The starting design is a 64-residue minibinder that lays two helices across the β-strands of its target, a PEP-CTERM protein-sorting domain-containing protein from Geobacteraceae. All structures and outcomes described here come from computation, not from experiment.

Target sequence: MRKSLCLLVVTMLLTWMTTSANALSIRLSDGGANTVTIGDNAAGDANATLGAVTYIGAVGAFTTNVATGLSYPVLGSTSYPWLDLSSVDVTSNSGTNTLFIYLTDTGFTGDYPGFEAKIGGITSGTVKYSTYFDAGNTAFAQTSMLTDALYAGPAFSDVRTASAIELTSPYSLTLAMEITHTDWSVTSFDASLNPVPEPGTLLLLGAGLLGFGMYGRRRNQI

Starting binder: DEEIKKLRRAYKKEMLKIYNKMRKEYAKMGKDVYDMFPPLAKVIKKLYKDYEKKMKKLKKKKKK

Predicted structure:
């Protein structure tokens, strides 16, 4: 009887002390047998900070000198999602090879009309950067595409926005990178995804709705 | 061909050095890292032009 009461109290305390588990994870793959998936503060994470996951090592023909993913609480919060692939630095052997990098986190809330994707870096190959949300809140899910773009060397930078009207909480976010090298090559970049109040298309619709709303509000000038 | 590979690797290593140095400087100053990319692109594109000139000269030497 005392053990059952103590277990109940400890269970209730653990429930109160357990914040939303950070599901931040990074995955690197050569598209074949060499795949590494690392959870934040799990085995293989070279970064002990909660909200930061780091991989250093080989993935097939690629040497990942560093690949760090950031999320809450390092960047943003559960109600202000902010993912960043920070200072990704990879080199590869000769020949044609592709490295896939995915960064994901889950349990995001907040009703945002859109997202902004930023990227910048250098490459002696190509970098494809795609971003996704998933209303099912599944890690690494690529259910609803936000942005998709291909960049070539020697240097690149870009900012893109996308609407997310169908967004429902809780949801996951996923960043997907495809790095293709056709010779001994280097690629280094930073990439982010964060909410914005209105992308361009939604801004036009919003301005129209505000105009209509202001016309209707003239009777309420008190 | 070994000399061509050496020049190509040296160029690519220098790209990486410039990127890492500039990123480190922006981080130290508390600046937004994404603001470094326009000035970085100018430096890297100049480096690429210099590399192309050296590569053309090297390939010309090899044909002689």
């Amino acid at each position: 009887m005392r053990k059952s009461l103590c277990l109940l109290v400890v269970t209730m305390l653990l429930t109160w002390m357990t914040t939303s588990a950070n599901a931040l994870s990074i995955r690197l793959s050569d598209g074949g047998a060499n795949t590494v998936t690392i959870g934040d503060n799990a085995a293989g994470d070279a970064n002990a900070t909660l909200g930061a996951v780091t991989y250093i090592g080989a993935v097939g023909a690629f040497t990942t000198n560093v690949a760090t993913g950031l999320s809450y609480p390092v960047l943003g919060s559960t109600s202000y999602p902010w993912l960043d692939l920070s200072s990704v630095d990879v080199t590869s052997n000769s020949g044609t090879n592709t490295l896939f990098i995915y960064l994901t986190d889950t349990g995001f809330t907040g009703d945002y009309p859109g997202f902004e994707a930023k990227i910048g870096g250098i490459t002696s190959g190509t970098v494809k950067y795609s971003t996704y949300f998933d209303a099912g809140n599944t890690a690494f899910a690529q259910t609803s595409m936000l942005t998709d773009a291909l960049y070539a060397g020697p240097a690149f930078s870009d900012v893109r926005t996308a609407s997310a009207i169908e967004l429902t909480s809780p949801y996951s976010l996923t960043l997907a990178m495809e790095i293709t090298h056709t010779d001994w090559s280097v690629t280094s970049f930073d990439a982010s995804l964060n909410p914005v109040p209105e992308p361009g298309t939604l801004l036009l619709l919003g301005a129209g709705l505000l105009g209509f709303g202001m016309y209707g509000r003239r009777r309420n000038q008190i | 061909d070994e000399e061509i590979k050496k020049l190509r690797r040296a160029y690519k290593k220098e790209m990486l050095k410039i990127y890492n140095k500039m990123r480190k400087e922006y981080a130290k100053m508390g600046k937004d890292v994404y603001d470094m990319f326009p000035p970085l692109a100018k430096v890297i594109k100049k480096l690429y032009k210099d590399y192309e000139k050296k590569m053309k000269k090297l390939k010309k030497k090899k044909k002689k």

On the binder's first helix, Arg8, Arg9, Lys12 and Lys13 meet the target loop bearing Asp183 and Trp184, while Tyr19 and Arg23 reach target Asp190. On the second, Tyr34 and Phe37 lie against the strands, and Ile44 and Tyr48 rest on target Pro154. Each trial modifies the current lead, which at first is this design.

## Trial 1: position 34

Asparagine is tried in place of binder Tyr34, which lies against target Lys118, Ile119 and Asp190 to Ser192, hydrogen-bonding to Asp84 and the backbone of Ala191 and Ser192. The variant ranks far lower and is set aside. It has no reliable placement, perhaps because a small amide cannot cover the ring's footprint.

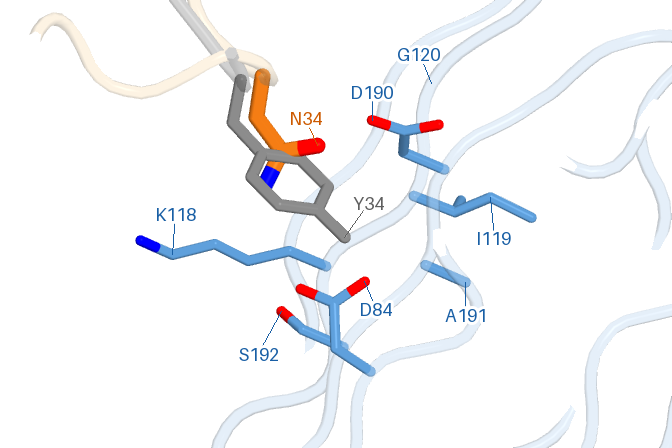
Asparagine (orange) in place of Tyr34 (gray), with target residues including Asp84, Lys118 and Asp190 in blue. In every panel, a dashed line is a polar contact in that particular model; the text counts only contacts that most of the models share.

## Trial 2: position 37

Asparagine goes in place of binder Phe37, which covers target Gly120, Gly121, Ser157 and Asp190. This design is predicted to bind far worse and is dropped. Its position becomes uncertain; the glycines leave a flat patch that probably prefers a nonpolar cover.

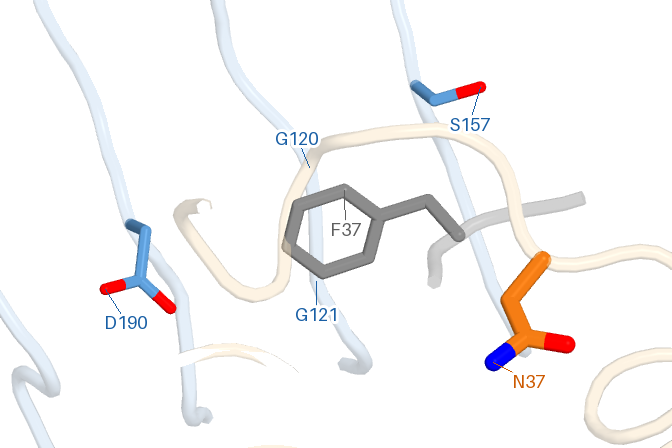
Asparagine in place of Phe37, overlaid on the earlier pose beside target Gly120, Gly121 and Ser157.

## Trial 3: position 19

The mutation is serine in place of binder Tyr19, which contacts target Ile122, Ser188 and Phe189 and hydrogen-bonds to Asp190. The modelled interaction gets much weaker, so tyrosine stays. No dependable arrangement emerges, and serine is probably too short to span these partners.

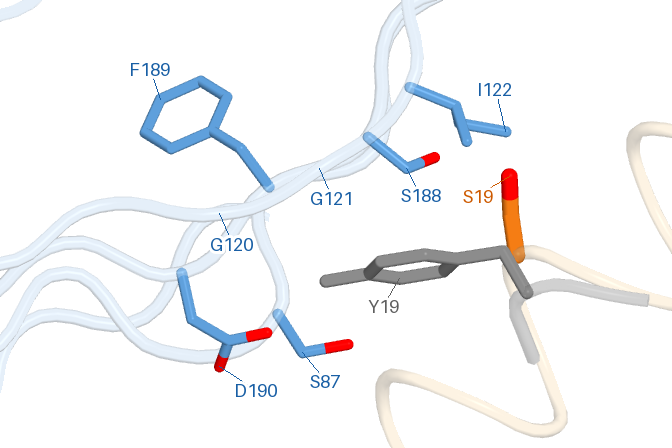
Serine in place of Tyr19, overlaid on the earlier pose near target Ile122, Ser188 and Asp190.

## Trial 4: position 37

Methionine is put in place of binder Phe37, over target Gly120, Gly121, Ser157 and Asp190. The design ranks higher and becomes the current lead. Met37 keeps the glycines and Ser157 but leaves Asp190, which binder Val33 now touches, while binder Tyr19 gains target Gly121. A flexible nonpolar chain may let its neighbours settle closer.

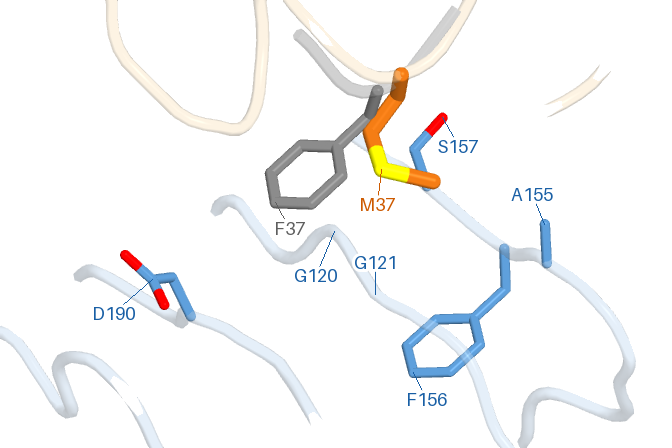
Methionine in place of Phe37, with target Gly120, Gly121, Ser157 and Asp190.

## Trial 5: position 9

This trial has methionine in place of binder Arg9, which leans on target Trp184. By the model, it is less likely to bind, and arginine is retained. Methionine still touches Trp184, so the difference may lie in the attraction between a positive charge and an aromatic ring.

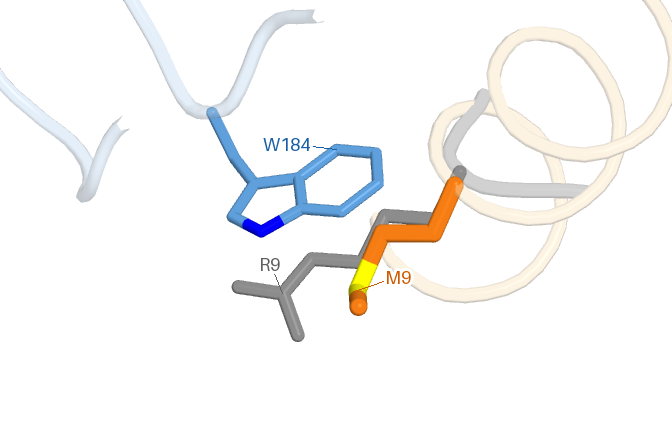
Methionine in place of Arg9, beside target Trp184.

## Trial 6: position 20

Histidine goes in place of binder Asn20, which only grazes target Asp89 and Ser188. The modelled interaction gets stronger, and the mutation is carried forward. His20 lies against Asp89 and hydrogen-bonds to it, suggesting that its extra reach engages a previously underused carboxylate.

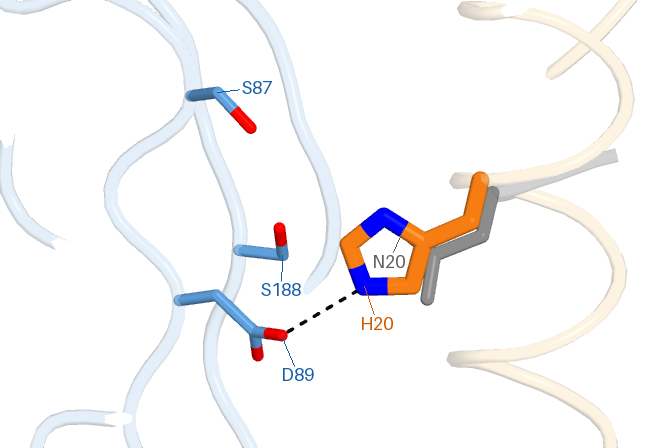
Histidine in place of Asn20, with target Ser87, Asp89 and Ser188.

## Trial 7: positions 19 and 34

The binder receives alanine in place of Tyr19 and arginine in place of Tyr34, whose rings rest on target Ile122 and Ile119 respectively. The pair ranks far lower and is discarded. The binder shifts, with Ala19 just brushing target Ile122 and Ser188 and Arg34 finding no lasting partner. Lost aromatic packing is a likely cause, though each mutation's share is unknown.

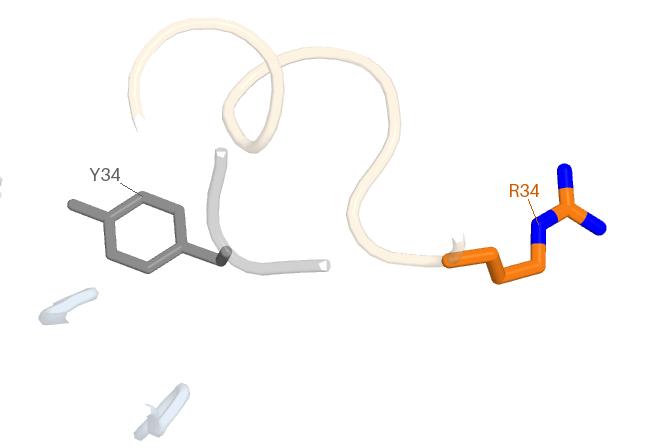
Arginine in place of Tyr34, with the old binder overlaid on the new pose.

## Trial 8: positions 16 and 40

Methionine in place of binder Leu16, which contacts target Val186, accompanies arginine in place of binder Leu40, which skims target Ile122. Predicted binding is far worse, and neither is kept. The model cannot place the binder reliably. A charge beside nonpolar Ile122 could be responsible, but neither mutation is tested alone.

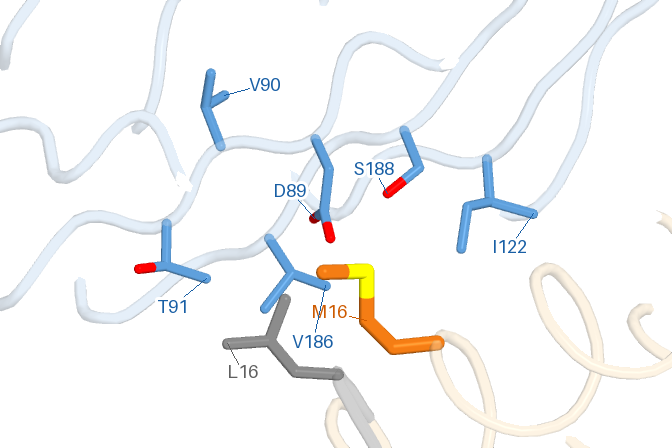
Methionine in place of Leu16, near target Asp89, Ile122 and Val186.

## Trial 9: positions 16 and 41

Arginine goes in place of binder Leu16, against target Val186, and serine in place of binder Ala41, which scarcely reaches target Ala155. The result is predicted to bind better, so both join the current lead. Arg16 keeps Val186 and forms a salt bridge with target Asp89, while Ser41 remains marginal. Binder His20 adds a hydrogen bond to target Ser188, and binder Lys12 a salt bridge to target Asp183. Charge pairing plausibly helps, although the mutations' effects are not separated.

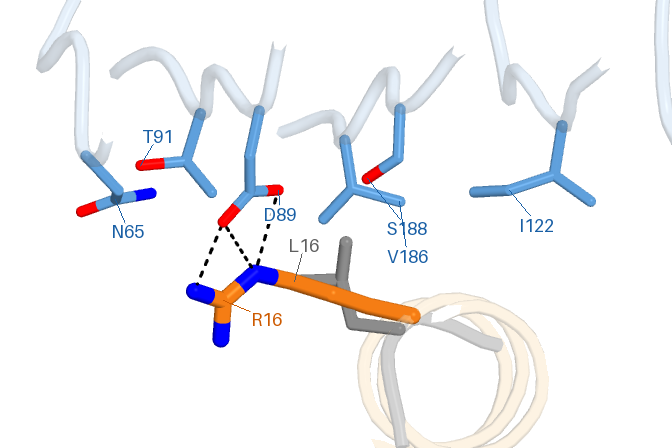
Arginine in place of Leu16, with target Asp89, Thr91 and Val186.

## Trial 10: positions 12 and 34

Tyrosine in place of binder Lys12 is combined with phenylalanine in place of binder Tyr34. The lysine contacts target Ser124, Asp183, Trp184 and Val186, while Tyr34 hydrogen-bonds to target Asp84, Ala191 and Ser192. The ranking is about level, and the current lead stands. Tyr12 keeps only Ser124, and Phe34 preserves the ring's packing without its hydrogen bonds. New hydrogen bonds from binder Arg8 to target Trp184 and Ser185 may compensate.

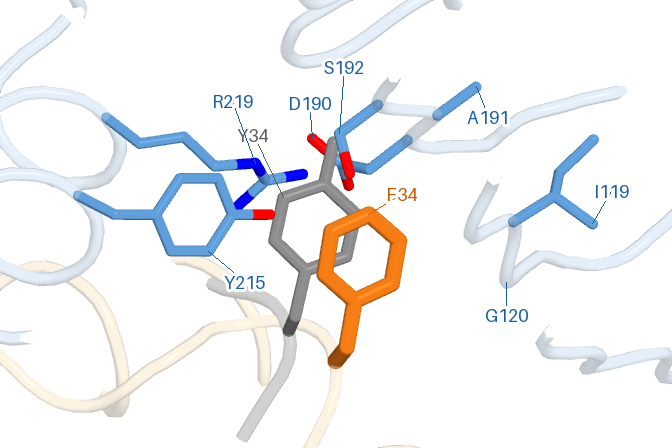
Phenylalanine in place of Tyr34, near target Ile119, Asp190 and Ser192.

## Trial 11: position 33

Asparagine is tried in place of binder Val33, which rests against target Asp190. The model finds this variant much less likely to bind, so valine remains. No trustworthy complex results; a polar amide may disturb the nonpolar packing beside binder Tyr34 and Met37.

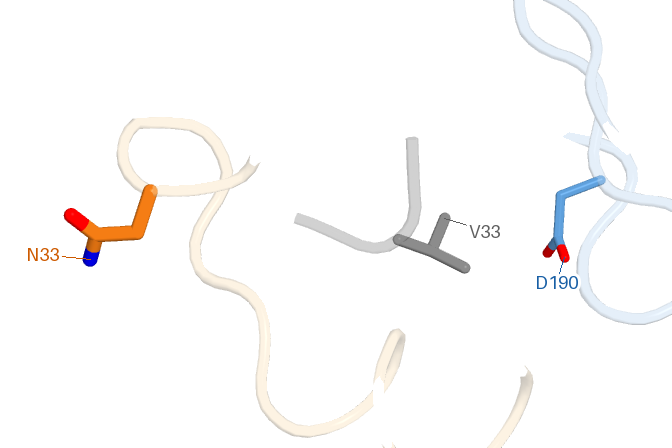
Asparagine in place of Val33, overlaid on the earlier pose beside target Asp190.

## Trial 12: positions 50 and 54

Glutamate goes in place of both binder Asp50 and Lys54, neither of which consistently touches the target. The design ranks far lower and is not kept. It loses any reliable placement, which the contacts do not explain.

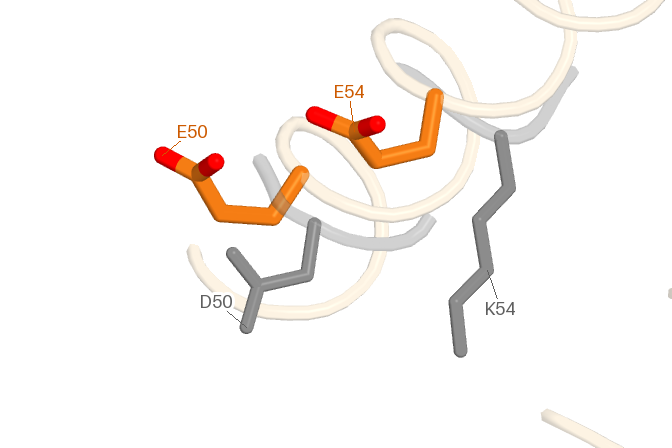
Glutamate in place of Asp50 and Lys54, overlaid on the earlier pose.

## Trial 13: position 19

Alanine in place of binder Tyr19 is now tested alone, where the tyrosine touches target Gly121, Ile122, Ser188 and Phe189 and hydrogen-bonds to Asp190. The modelled interaction becomes far weaker, and the mutation is rejected. As with serine, the binder's position is unresolved, suggesting that this site needs the ring, its hydroxyl or both.

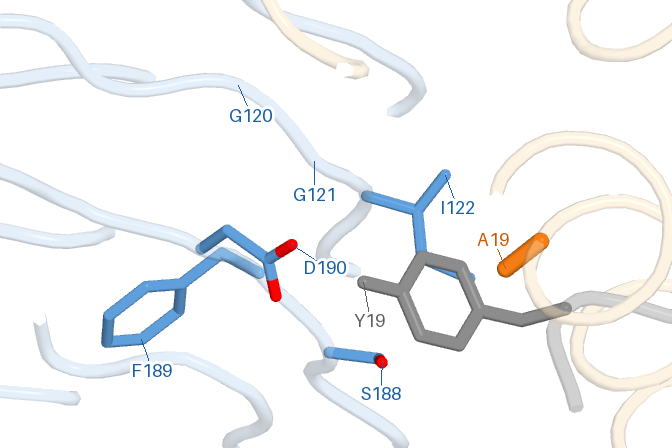
Alanine in place of Tyr19, with target Gly121, Ile122, Phe189 and Asp190.

## Trial 14: position 12

The sole mutation is tyrosine in place of binder Lys12, which pairs with target Asp183 and touches Ser124, Trp184 and Val186. Predicted binding is essentially unchanged, and lysine stays. Tyr12 meets only Ser124, while binder Arg8 trades its Asp183 salt bridge for hydrogen bonds to target Ser185 and the Trp184 backbone. This loop can apparently be held in alternative ways.

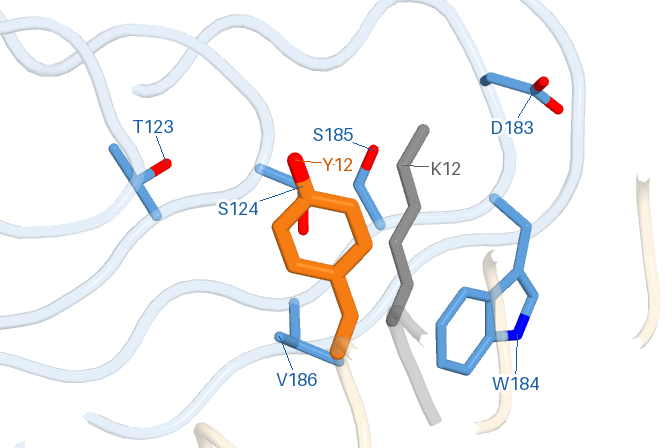
Tyrosine in place of Lys12, with target Ser124, Asp183 and Trp184.

## Trial 15: position 44

Methionine goes in place of binder Ile44, which sits on target Ile122, Pro154 and Ala155. It ranks about the same and is not adopted. Met44 keeps those partners while some contacts elsewhere rearrange, so this nonpolar patch seems to accept either shape.

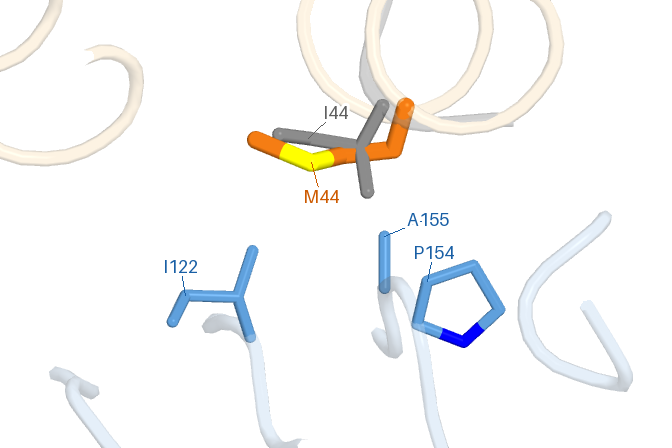
Methionine in place of Ile44, with target Ile122, Pro154 and Ala155.

## Trial 16: position 34

Phenylalanine alone is put in place of binder Tyr34, which hydrogen-bonds to target Asp84, Ala191 and Ser192. The modelled interaction holds roughly steady, leaving the current lead as it is. Phe34 loses those bonds but still covers target Lys118, Ile119 and Asp190 to Ser192, implying that the ring matters more than the hydroxyl.

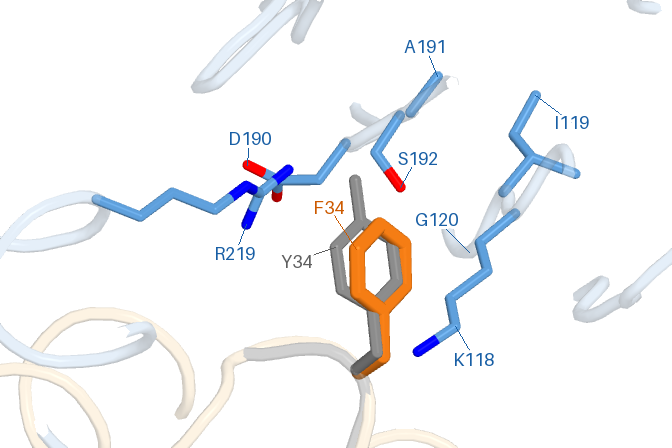
Phenylalanine in place of Tyr34 near target Lys118, Ile119 and Asp190, with the old binder overlaid on the new pose.

## What the predictions favor

The best design carries arginine in place of Leu16, histidine in place of Asn20, methionine in place of Phe37 and serine in place of Ala41. It ranks far higher than the start, and its interface is modelled with confidence.

Best binder: DEEIKKLRRAYKKEMRKIYHKMRKEYAKMGKDVYDMMPPLSKVIKKLYKDYEKKMKKLKKKKKK

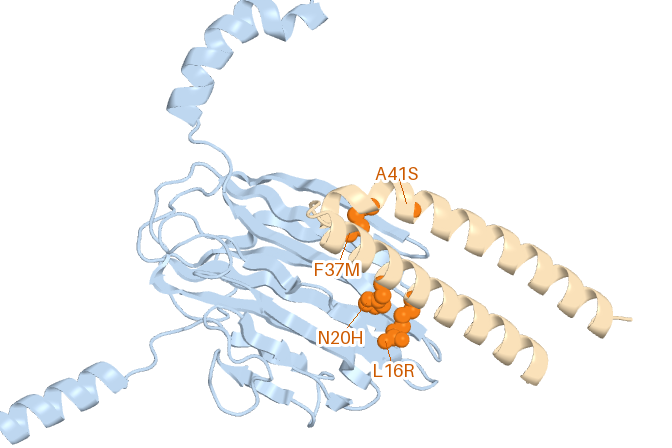
The whole complex, with the target pale blue, the binder pale orange and side chains that differ from the start as orange spheres.

The predictions favor a binder that covers the strands around target Gly120, Ile122 and Asp190 with tyrosine at position 19, an aromatic ring at 34 and nonpolar side chains at 33, 37 and 44, with methionine preferred to phenylalanine at 37. Around this core, they favor histidine at 20 and probably arginine at 16 facing target Asp89, and arginine at 9 against target Trp184. Binder position 12 accepts lysine or tyrosine.

They disfavor small residues at binder position 19 and asparagine at 33, 34 or 37. They also weigh against methionine at 16 combined with arginine at 40, and against paired glutamates at 50 and 54, even though the latter positions lie outside the modelled interface.